The target was a spindle pole body component from Penicillium.

Target sequence: MHLLEQFISLRYELIDSLTAWVNNSYFIPPEAMAIVLDKASQDISLYEDLGNGRFYYNCDQIKHILSFASHELRKKQRLTRDILRIMDNLVVRLRQLQIN

Starting nanobody, numbered sequentially: EVQLVESGGGLVQPGGSLRLSCAASGFTVSDLDMAWFRQAPGKEREFVAESILEELIVYGASVVGRFTMSRDDSKNTVYLQMNSLRAEDTAVYYCAAIEYLGASSYTTYWGQGTLVTVSS

Structure prediction before any mutation:
């Protein structure tokens, strides 16, 4: 239960950050965005075993996409159209993520 | 009008290969997230592959390492190369295009599907 509550909090916080960046309603530098995404990927690894194999693989897909977005942010140093599309995809995947 | 037309389905033996095609019209395939789904009889539609960008492609666990998604921008077409096919890959395969509308809204356009049967 403690781990489940931590995962739920992580998911909501990440969705909120991504949504704010996509909607241009809160600004931080691209490097700082990349750090947030890297941290989220590390944190998801702490919880990926909470569910079944489908949940584990969905978490793995999300981590792959987070890593790609982080790399692109550091490379491009701005929110490109491609990065915004990736963030939209992440929000949808995170909202659909179910332990079972 | 957005249209997606799948082709390339058929009957194949276990261990065989097929390449599915999805010809798109009404949009440019590089502008939307393109995906493949499949639905076996009596089962829910299952995620197979998604190309978020040309170089960012994710796969479902049951097909990773065996299926490869690609695209040809000159033909406005996406492909699914299916290798090492198994009986459990038997399904109707659907092409999809996902358009994000902002504020976490999206819509999905579906093709008609193409049947793949893996049988001895």
């Amino acid at each position: 239960m403690h781990l489940l509550e931590q995962f739920i909090s992580l998911r909501y916080e990440l969705i909120d950050s991504l949504t704010a960046w996509v909607n241009n309603s809160y600004f931080i530098p691209p490097e700082a965005m990349a750090i947030v995404l890297d941290k989220a990927s590390q944190d998801i690894s702490l919880y990926e075993d909470l569910g079944n194999g489908r949940f584990y693989y969905n978490c793995d897909q999300i981590k792959h996409i987070l890593s790609f977005a982080s790399h692109e942010l550091r490379k491009k140093q701005r929110l490109t159209r491609d990065i915004l599309r990736i963030m939209d995809n992440l929000v949808v995947r995170l909202r659909q993520l179910q332990i079972n | 009008e957005v249209q997606l037309v799948e082709s390339g389905g058929g009957l194949v033996q276990p261990g065989g290969s097929l390449r599915l095609s999805c010809a798109a019209s009404g949009f440019t395939v590089s502008d939307l997230d393109m995906a493949w789904f499949r639905q076996a009889p009596g089962k829910e539609r299952e995620f197979v592959a998604e190309s978020i960008l040309e170089e960012l492609i994710v796969y479902g666990a049951s097909v990773v390492g065996r299926f490869t998604m690609s695209r040809d921008d000159s033909k406005n077409t996406v492909y699914l190369q299916m290798n090492s096919l198994r009986a459990e890959d038997t399904a109707v395969y659907y092409c999809a295009a996902i358009e994000y509308l902002g504020a976490s809204s999206y819509t999905t356009y579906w093709g008609q599907g193409t049947l793949v049967t893996v049988s001895s």

All structures and binding outcomes here were computed rather than measured.

The first variant changed the binder's glycine 102 to arginine, at a CDR3 position with no steady target contact. Introducing it increased predicted affinity, and it was kept. Arg102 made no lasting contact either, but binder Asp33 and Tyr100 now packed against target Arg85, whose backbone hydrogen-bond partner Leu32 was replaced by binder Asp31. The benefit may have been indirect.

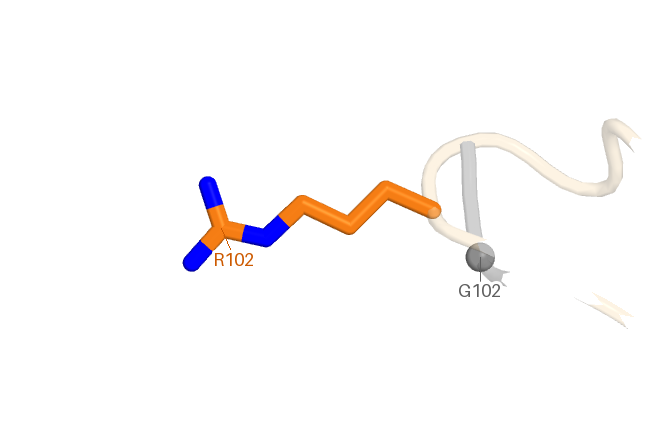
Glycine 102 to arginine, with no target residue near enough to draw; close-ups show old side chains gray, new ones orange and target residues blue. Each close-up shows one of several predicted models, with close polar atoms joined by dashes; the text counts only contacts that most of the models share.

Next came serine 30 to arginine in CDR1 and glutamate 55 to aspartate in CDR2. Ser30 had a backbone hydrogen bond to target Arg85, and Glu55 lay against target Phe68. In the modelled complex, this variant bound more favorably than the best design so far, and both changes were kept. Both contacts persisted, and binder Arg71 approached the like-charged Arg85, so the contacts did not explain the gain.

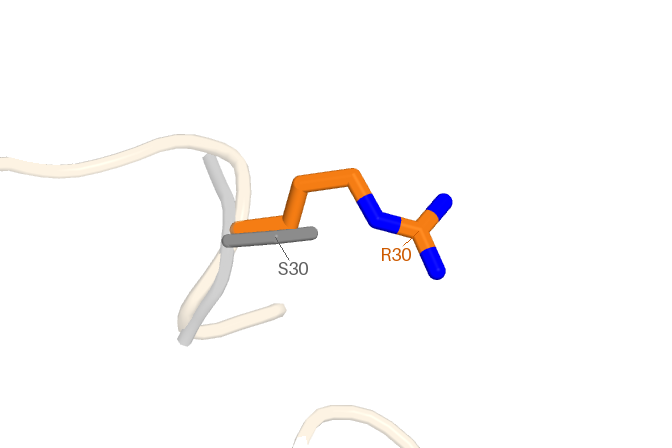
Serine 30 to arginine, with no target residue near enough to draw.

Serine 104 to glutamate replaced a CDR3 residue that hydrogen-bonded to target Asp88 and touched Val91. The change weakened predicted binding and was dropped. Glu104 instead reached target Thr19 and formed a salt bridge with Arg95, which apparently did not make up for the serine's contacts.

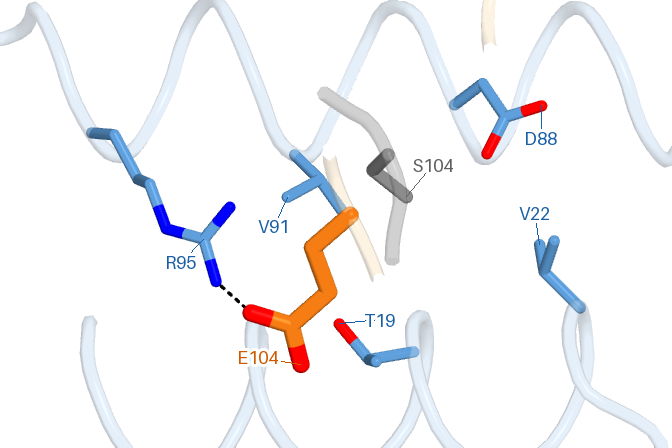
Serine 104 to glutamate, with target Thr19, Asp88, Val91 and Arg95.

Alanine 103 to leucine altered a CDR3 residue whose backbone hydrogen-bonded to target Arg95. The predicted consequence was weakened binding, so alanine stayed. Leu103 only grazed Arg95, and binder Ser104 lost its hold on target Asp88, suggesting that the extra bulk displaced the loop.

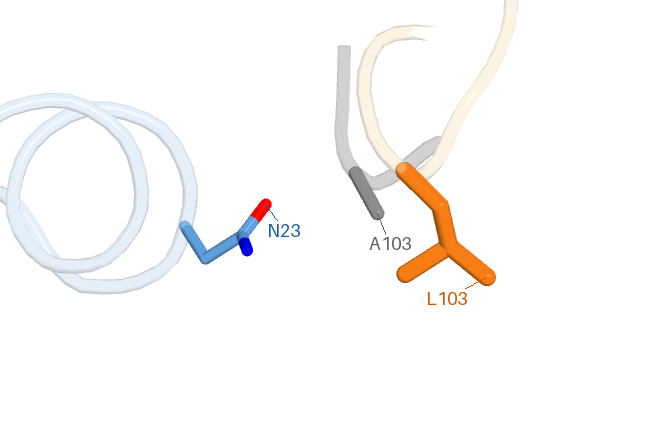
Alanine 103 to leucine, with target Asn23.

Isoleucine 57 to threonine in CDR2 was paired with arginine 102 to glycine. Ile57 had brushed target His64, while Arg102 had no regular partner. Given these changes, the binder was expected to bind worse, and neither was kept. Thr57 made no steady contact, Gly102 skimmed target Asn23, and binder Ser104 left target Asp88 and Val91. This fitted an indirect role for Arg102, though the threonine may have contributed.

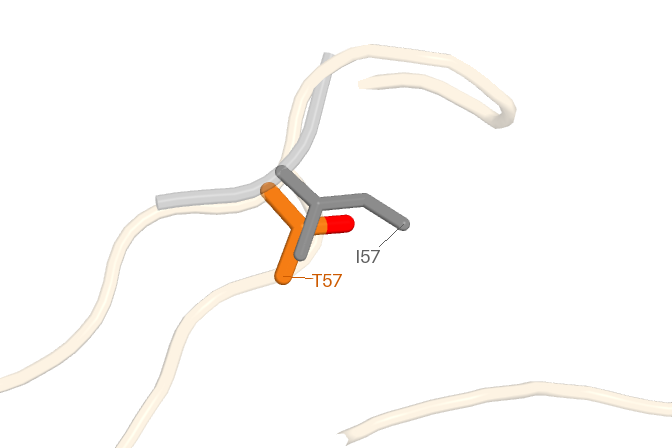
Isoleucine 57 to threonine, with no target residue near enough to draw.

Another variant combined aspartate 31 to phenylalanine in CDR1 with tyrosine 100 to leucine in CDR3. Asp31 had a backbone hydrogen bond to target Arg85; Tyr100 lay across target Arg85, Asp88, Asn89 and Val92 and hydrogen-bonded to Asn89. Introducing the pair greatly decreased predicted affinity, and it was discarded. Phe31 lost the backbone bond, Leu100 touched only Asp88 and Asn89, and binder Ser104 disengaged. Either change could have been responsible.

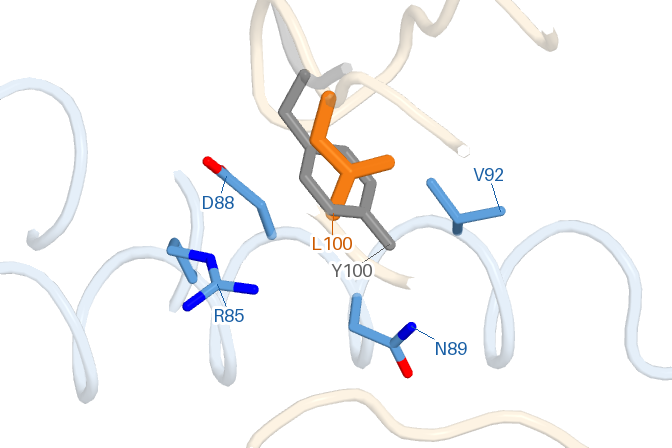
Tyrosine 100 to leucine, with target Arg85, Asp88, Asn89 and Val92.

Glutamate 50 to arginine reversed the charge of a CDR2 residue that hydrogen-bonded to target Asn89 and formed a salt bridge with Arg93. As modelled, this variant bound far less favorably than the best design so far and was dropped. Both interactions vanished, and Arg50 sat close to Arg93, probably turning attraction into repulsion.

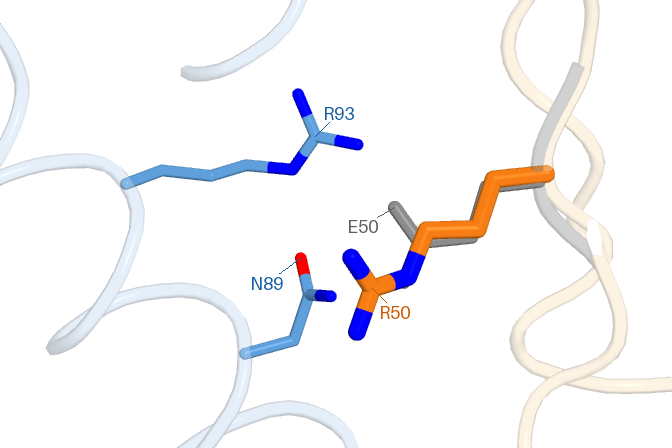
Glutamate 50 to arginine, with target Asn89 and Arg93.

Tyrosine 100 to glutamate replaced the ring spanning target Arg85, Asp88, Asn89 and Val92. The change sharply weakened predicted binding, and tyrosine stayed. Glu100 touched only Asp88 and Asn89, without the hydrogen bond, and binder Ser104 lost Asp88. Reduced packing and a negative charge beside that aspartate likely both hurt.

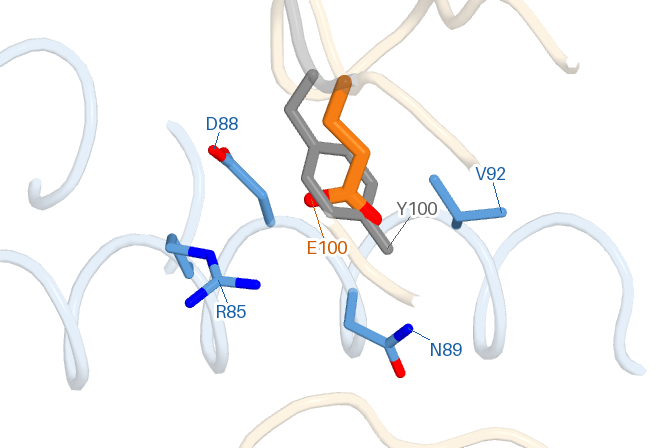
Tyrosine 100 to glutamate, with target Arg85, Asp88, Asn89 and Val92.

Aspartate 33 to threonine, glutamate 54 to proline and alanine 103 to glycine came together, one in each CDR. Asp33 had hydrogen-bonded to target Asn89, Glu54 had no steady contact, and the Ala103 backbone bonded to target Arg95. The computed consequence was strengthened binding, and all three were carried forward. Thr33 only brushed target Arg85, Pro54 stayed free, Gly103 kept the backbone bond, and binder Leu53 gained contact with Arg85. Proline's rigidity or glycine's freedom may have helped the loops settle, but no change was tested alone.

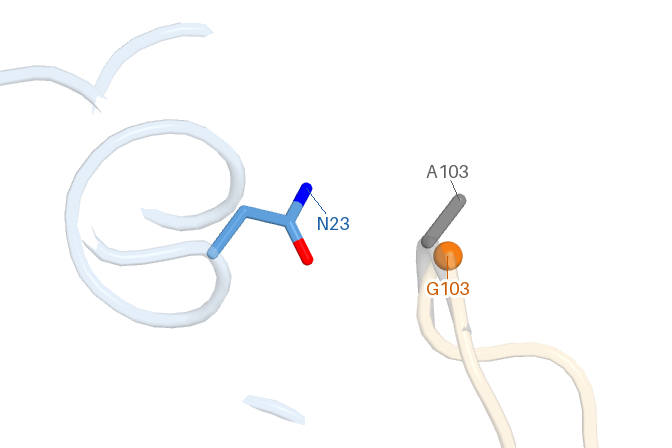
Alanine 103 to glycine, with target Asn23.

The next variant carried aspartate 55 to glutamate, leucine 56 to methionine and glycine 103 to lysine. In CDR2, Asp55 had touched target Phe68, and Leu56 both Phe68 and Ile86; Gly103 had bonded to target Arg95. With these changes the binder was expected to bind much worse, and none was kept. Glu55 neared the like-charged target Asp82, Met56 traded Ile86 for target His64 and Ile65, and Lys103 added a backbone bond to target Asn23. Repulsion and the loss of Ile86 were both plausible causes.

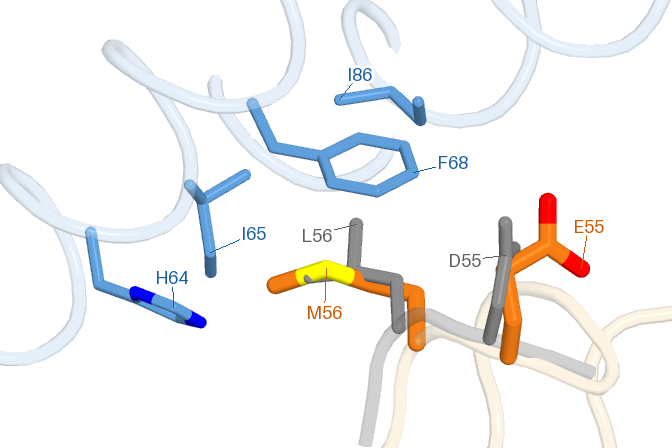
Leucine 56 to methionine and aspartate 55 to glutamate, with target His64, Ile65, Phe68 and Ile86.

Isoleucine 52 to histidine and leucine 53 to tyrosine, both in CDR2, joined tyrosine 100 to histidine. Ile52 had touched target Ile65, Ile86 and Asn89, with a backbone bond to Arg85. Leu53 had rested on target Phe68, Asp82, Arg85 and Ile86, and Tyr100 on the patch around Asn89. Introducing the three greatly decreased predicted affinity, and they were discarded. The binder could not be placed reliably, so contacts offered no explanation; polar rings may have fitted poorly where aliphatic side chains had been.

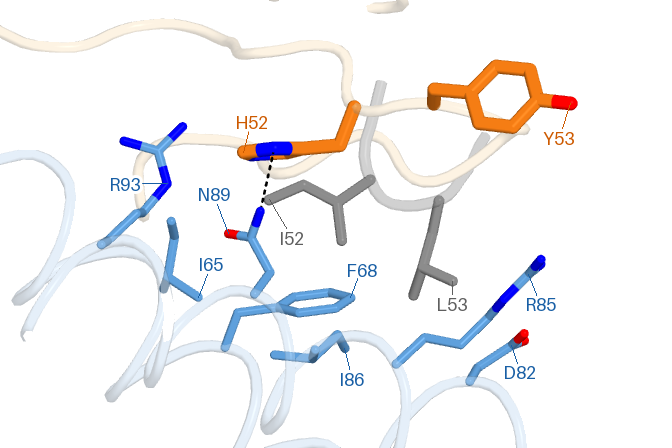
Isoleucine 52 to histidine and leucine 53 to tyrosine, with target Ile65, Phe68, Arg85 and Ile86.

Leucine 56 to valine shortened the side chain lying against target Phe68 and Ile86. In the modelled complex, this variant bound far less favorably than the best design so far, and leucine stayed. Val56 reached only Phe68, which binder Asp55 no longer touched. As with methionine, losing Ile86 probably mattered.

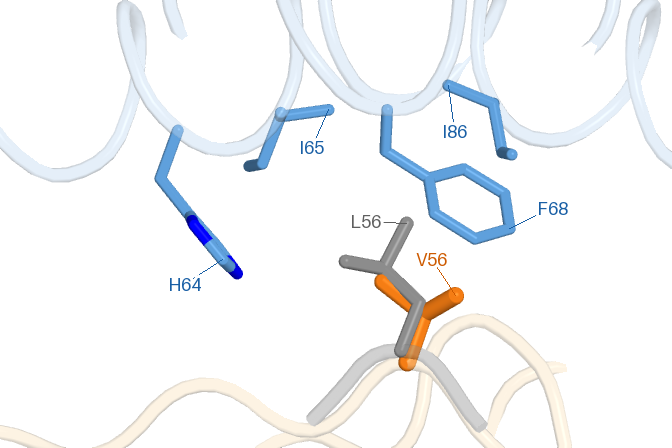
Leucine 56 to valine, with target His64, Ile65, Phe68 and Ile86.

Arginine 30 to serine restored the starting residue at a position whose backbone bonded to target Arg85. The change weakened predicted binding, so arginine stayed. Ser30 kept that bond, but binder Asp55 left target Phe68, and binder Gly103 and Ser104 lost their hydrogen bonds to target Arg95 and Asp88. Arg30 thus seemed to help indirectly, perhaps through how the whole binder sat.

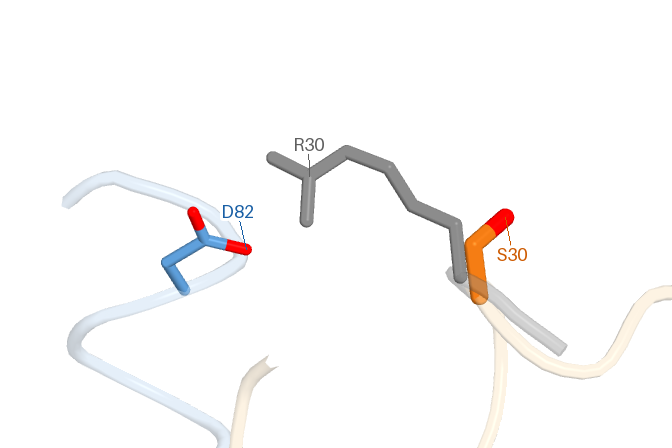
Arginine 30 to serine, with target Asp82.

Leucine 32 to isoleucine and threonine 33 to valine accompanied leucine 56 to phenylalanine. Both CDR1 residues had grazed target Arg85, while Leu56 had spanned target Phe68 and Ile86. Given this set, the binder was expected to bind worse, and it was dropped. Ile32 still grazed Arg85 and Val33 packed against it, but Phe56 exchanged Ile86 for target His64 and Ile65. That exchange was again a suspect, though not isolated.

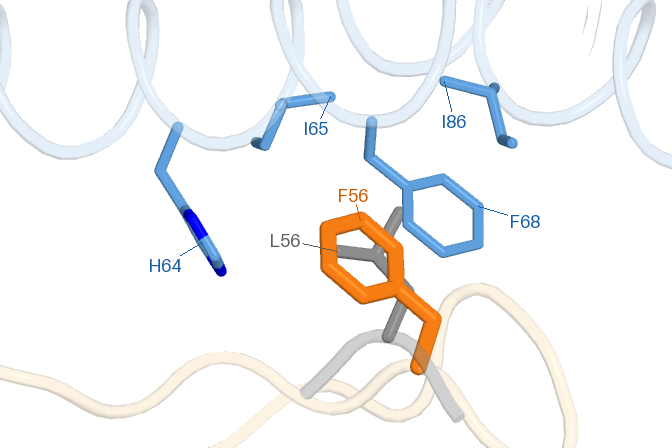
Leucine 56 to phenylalanine, with target His64, Ile65, Phe68 and Ile86.

Glutamate 50 to glutamine was combined with leucine 53 to tyrosine. Glu50 had bonded to target Asn89 and Arg93, and Leu53 had nestled among target Phe68, Asp82, Arg85 and Ile86. The predicted consequence was greatly weakened binding, and neither change was kept. No dependable arrangement of the complex emerged, leaving the lost charge and the larger ring as possible causes.

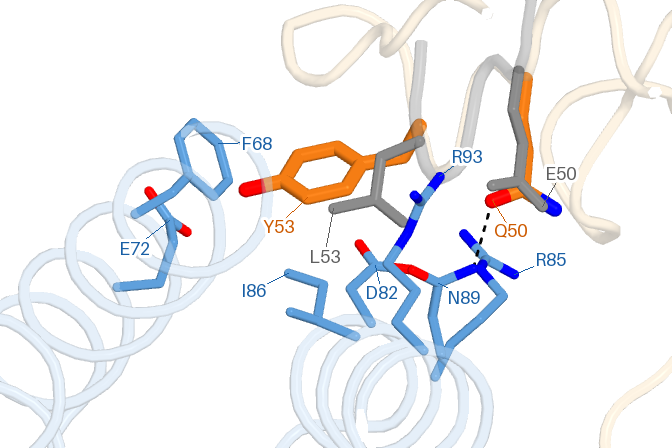
Leucine 53 to tyrosine and glutamate 50 to glutamine, with target Phe68, Ile86, Asn89 and Arg93.

Tyrosine 100 to tryptophan came with serine 104 to leucine. Besides packing nearby, the old residues had hydrogen-bonded to target Asn89 and Asp88, respectively. Introducing the pair decreased predicted affinity steeply, and it was discarded. Trp100 retained the tyrosine's packing partners and Leu104 added target Thr19, but both hydrogen bonds disappeared, as did that from binder Gly103 to target Arg95. Bulk apparently could not replace these polar contacts.

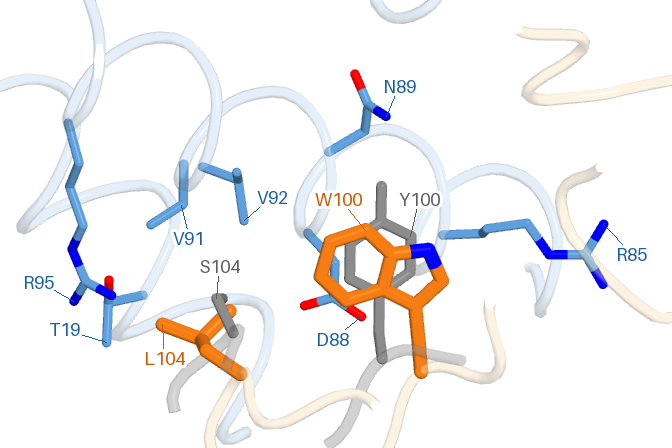
Tyrosine 100 to tryptophan and serine 104 to leucine, with target Thr19, Asp88, Asn89 and Val92.

Leucine 32 to valine was paired with leucine 53 to tyrosine. Leu32 had lightly touched target Arg85, and Leu53 had contacted target Phe68, Asp82, Arg85 and Ile86. As modelled, this variant bound far less favorably than the best design so far and was dropped. Val32 still brushed Arg85, whereas Tyr53 lost Arg85 and Ile86. Every variant containing Tyr53 fared much worse, making it the likelier cause, although it was never tested alone.

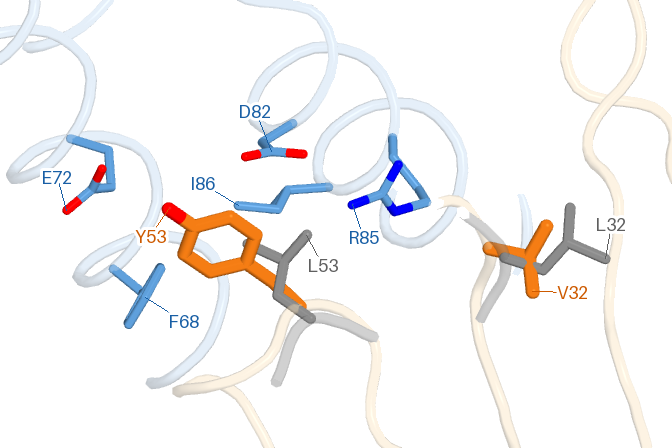
Leucine 53 to tyrosine and leucine 32 to valine, with target Phe68, Asp82, Arg85 and Ile86.

The best design overall, predicted to bind far better than the start, had acquired Arg30, Thr33, Pro54, Asp55, Arg102 and Gly103: EVQLVESGGGLVQPGGSLRLSCAASGFTVRDLTMAWFRQAPGKEREFVAESILPDLIVYGASVVGRFTMSRDDSKNTVYLQMNSLRAEDTAVYYCAAIEYLRGSSYTTYWGQGTLVTVSS

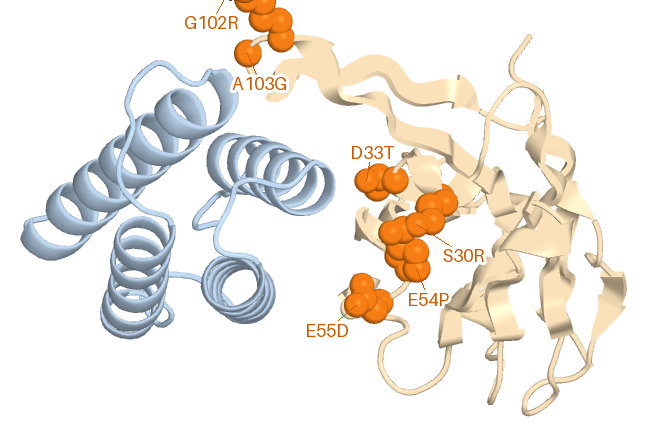
The final complex, with the target pale blue, the binder pale orange and side chains that differ from the start as orange spheres.

The predictions favored aliphatic CDR2 side chains, Ile52, Leu53 and Leu56, against the target's hydrophobic Ile65, Phe68 and Ile86. Of the residues tried at binder position 56, only leucine reached Ile86. They also favored an acid at binder position 50 facing target Arg93, tyrosine at 100 to combine packing with a hydrogen bond to target Asn89, and small residues at 103 and 104, with serine bonding to target Asp88. Binder arginines at 30 and 102 appeared to help indirectly. The changes to avoid, on these predictions, were positive charge beside target Arg93, negative charge beside target Asp88, bulk at binder positions 53, 103 and 104, and anything that gave up contact with target Ile86.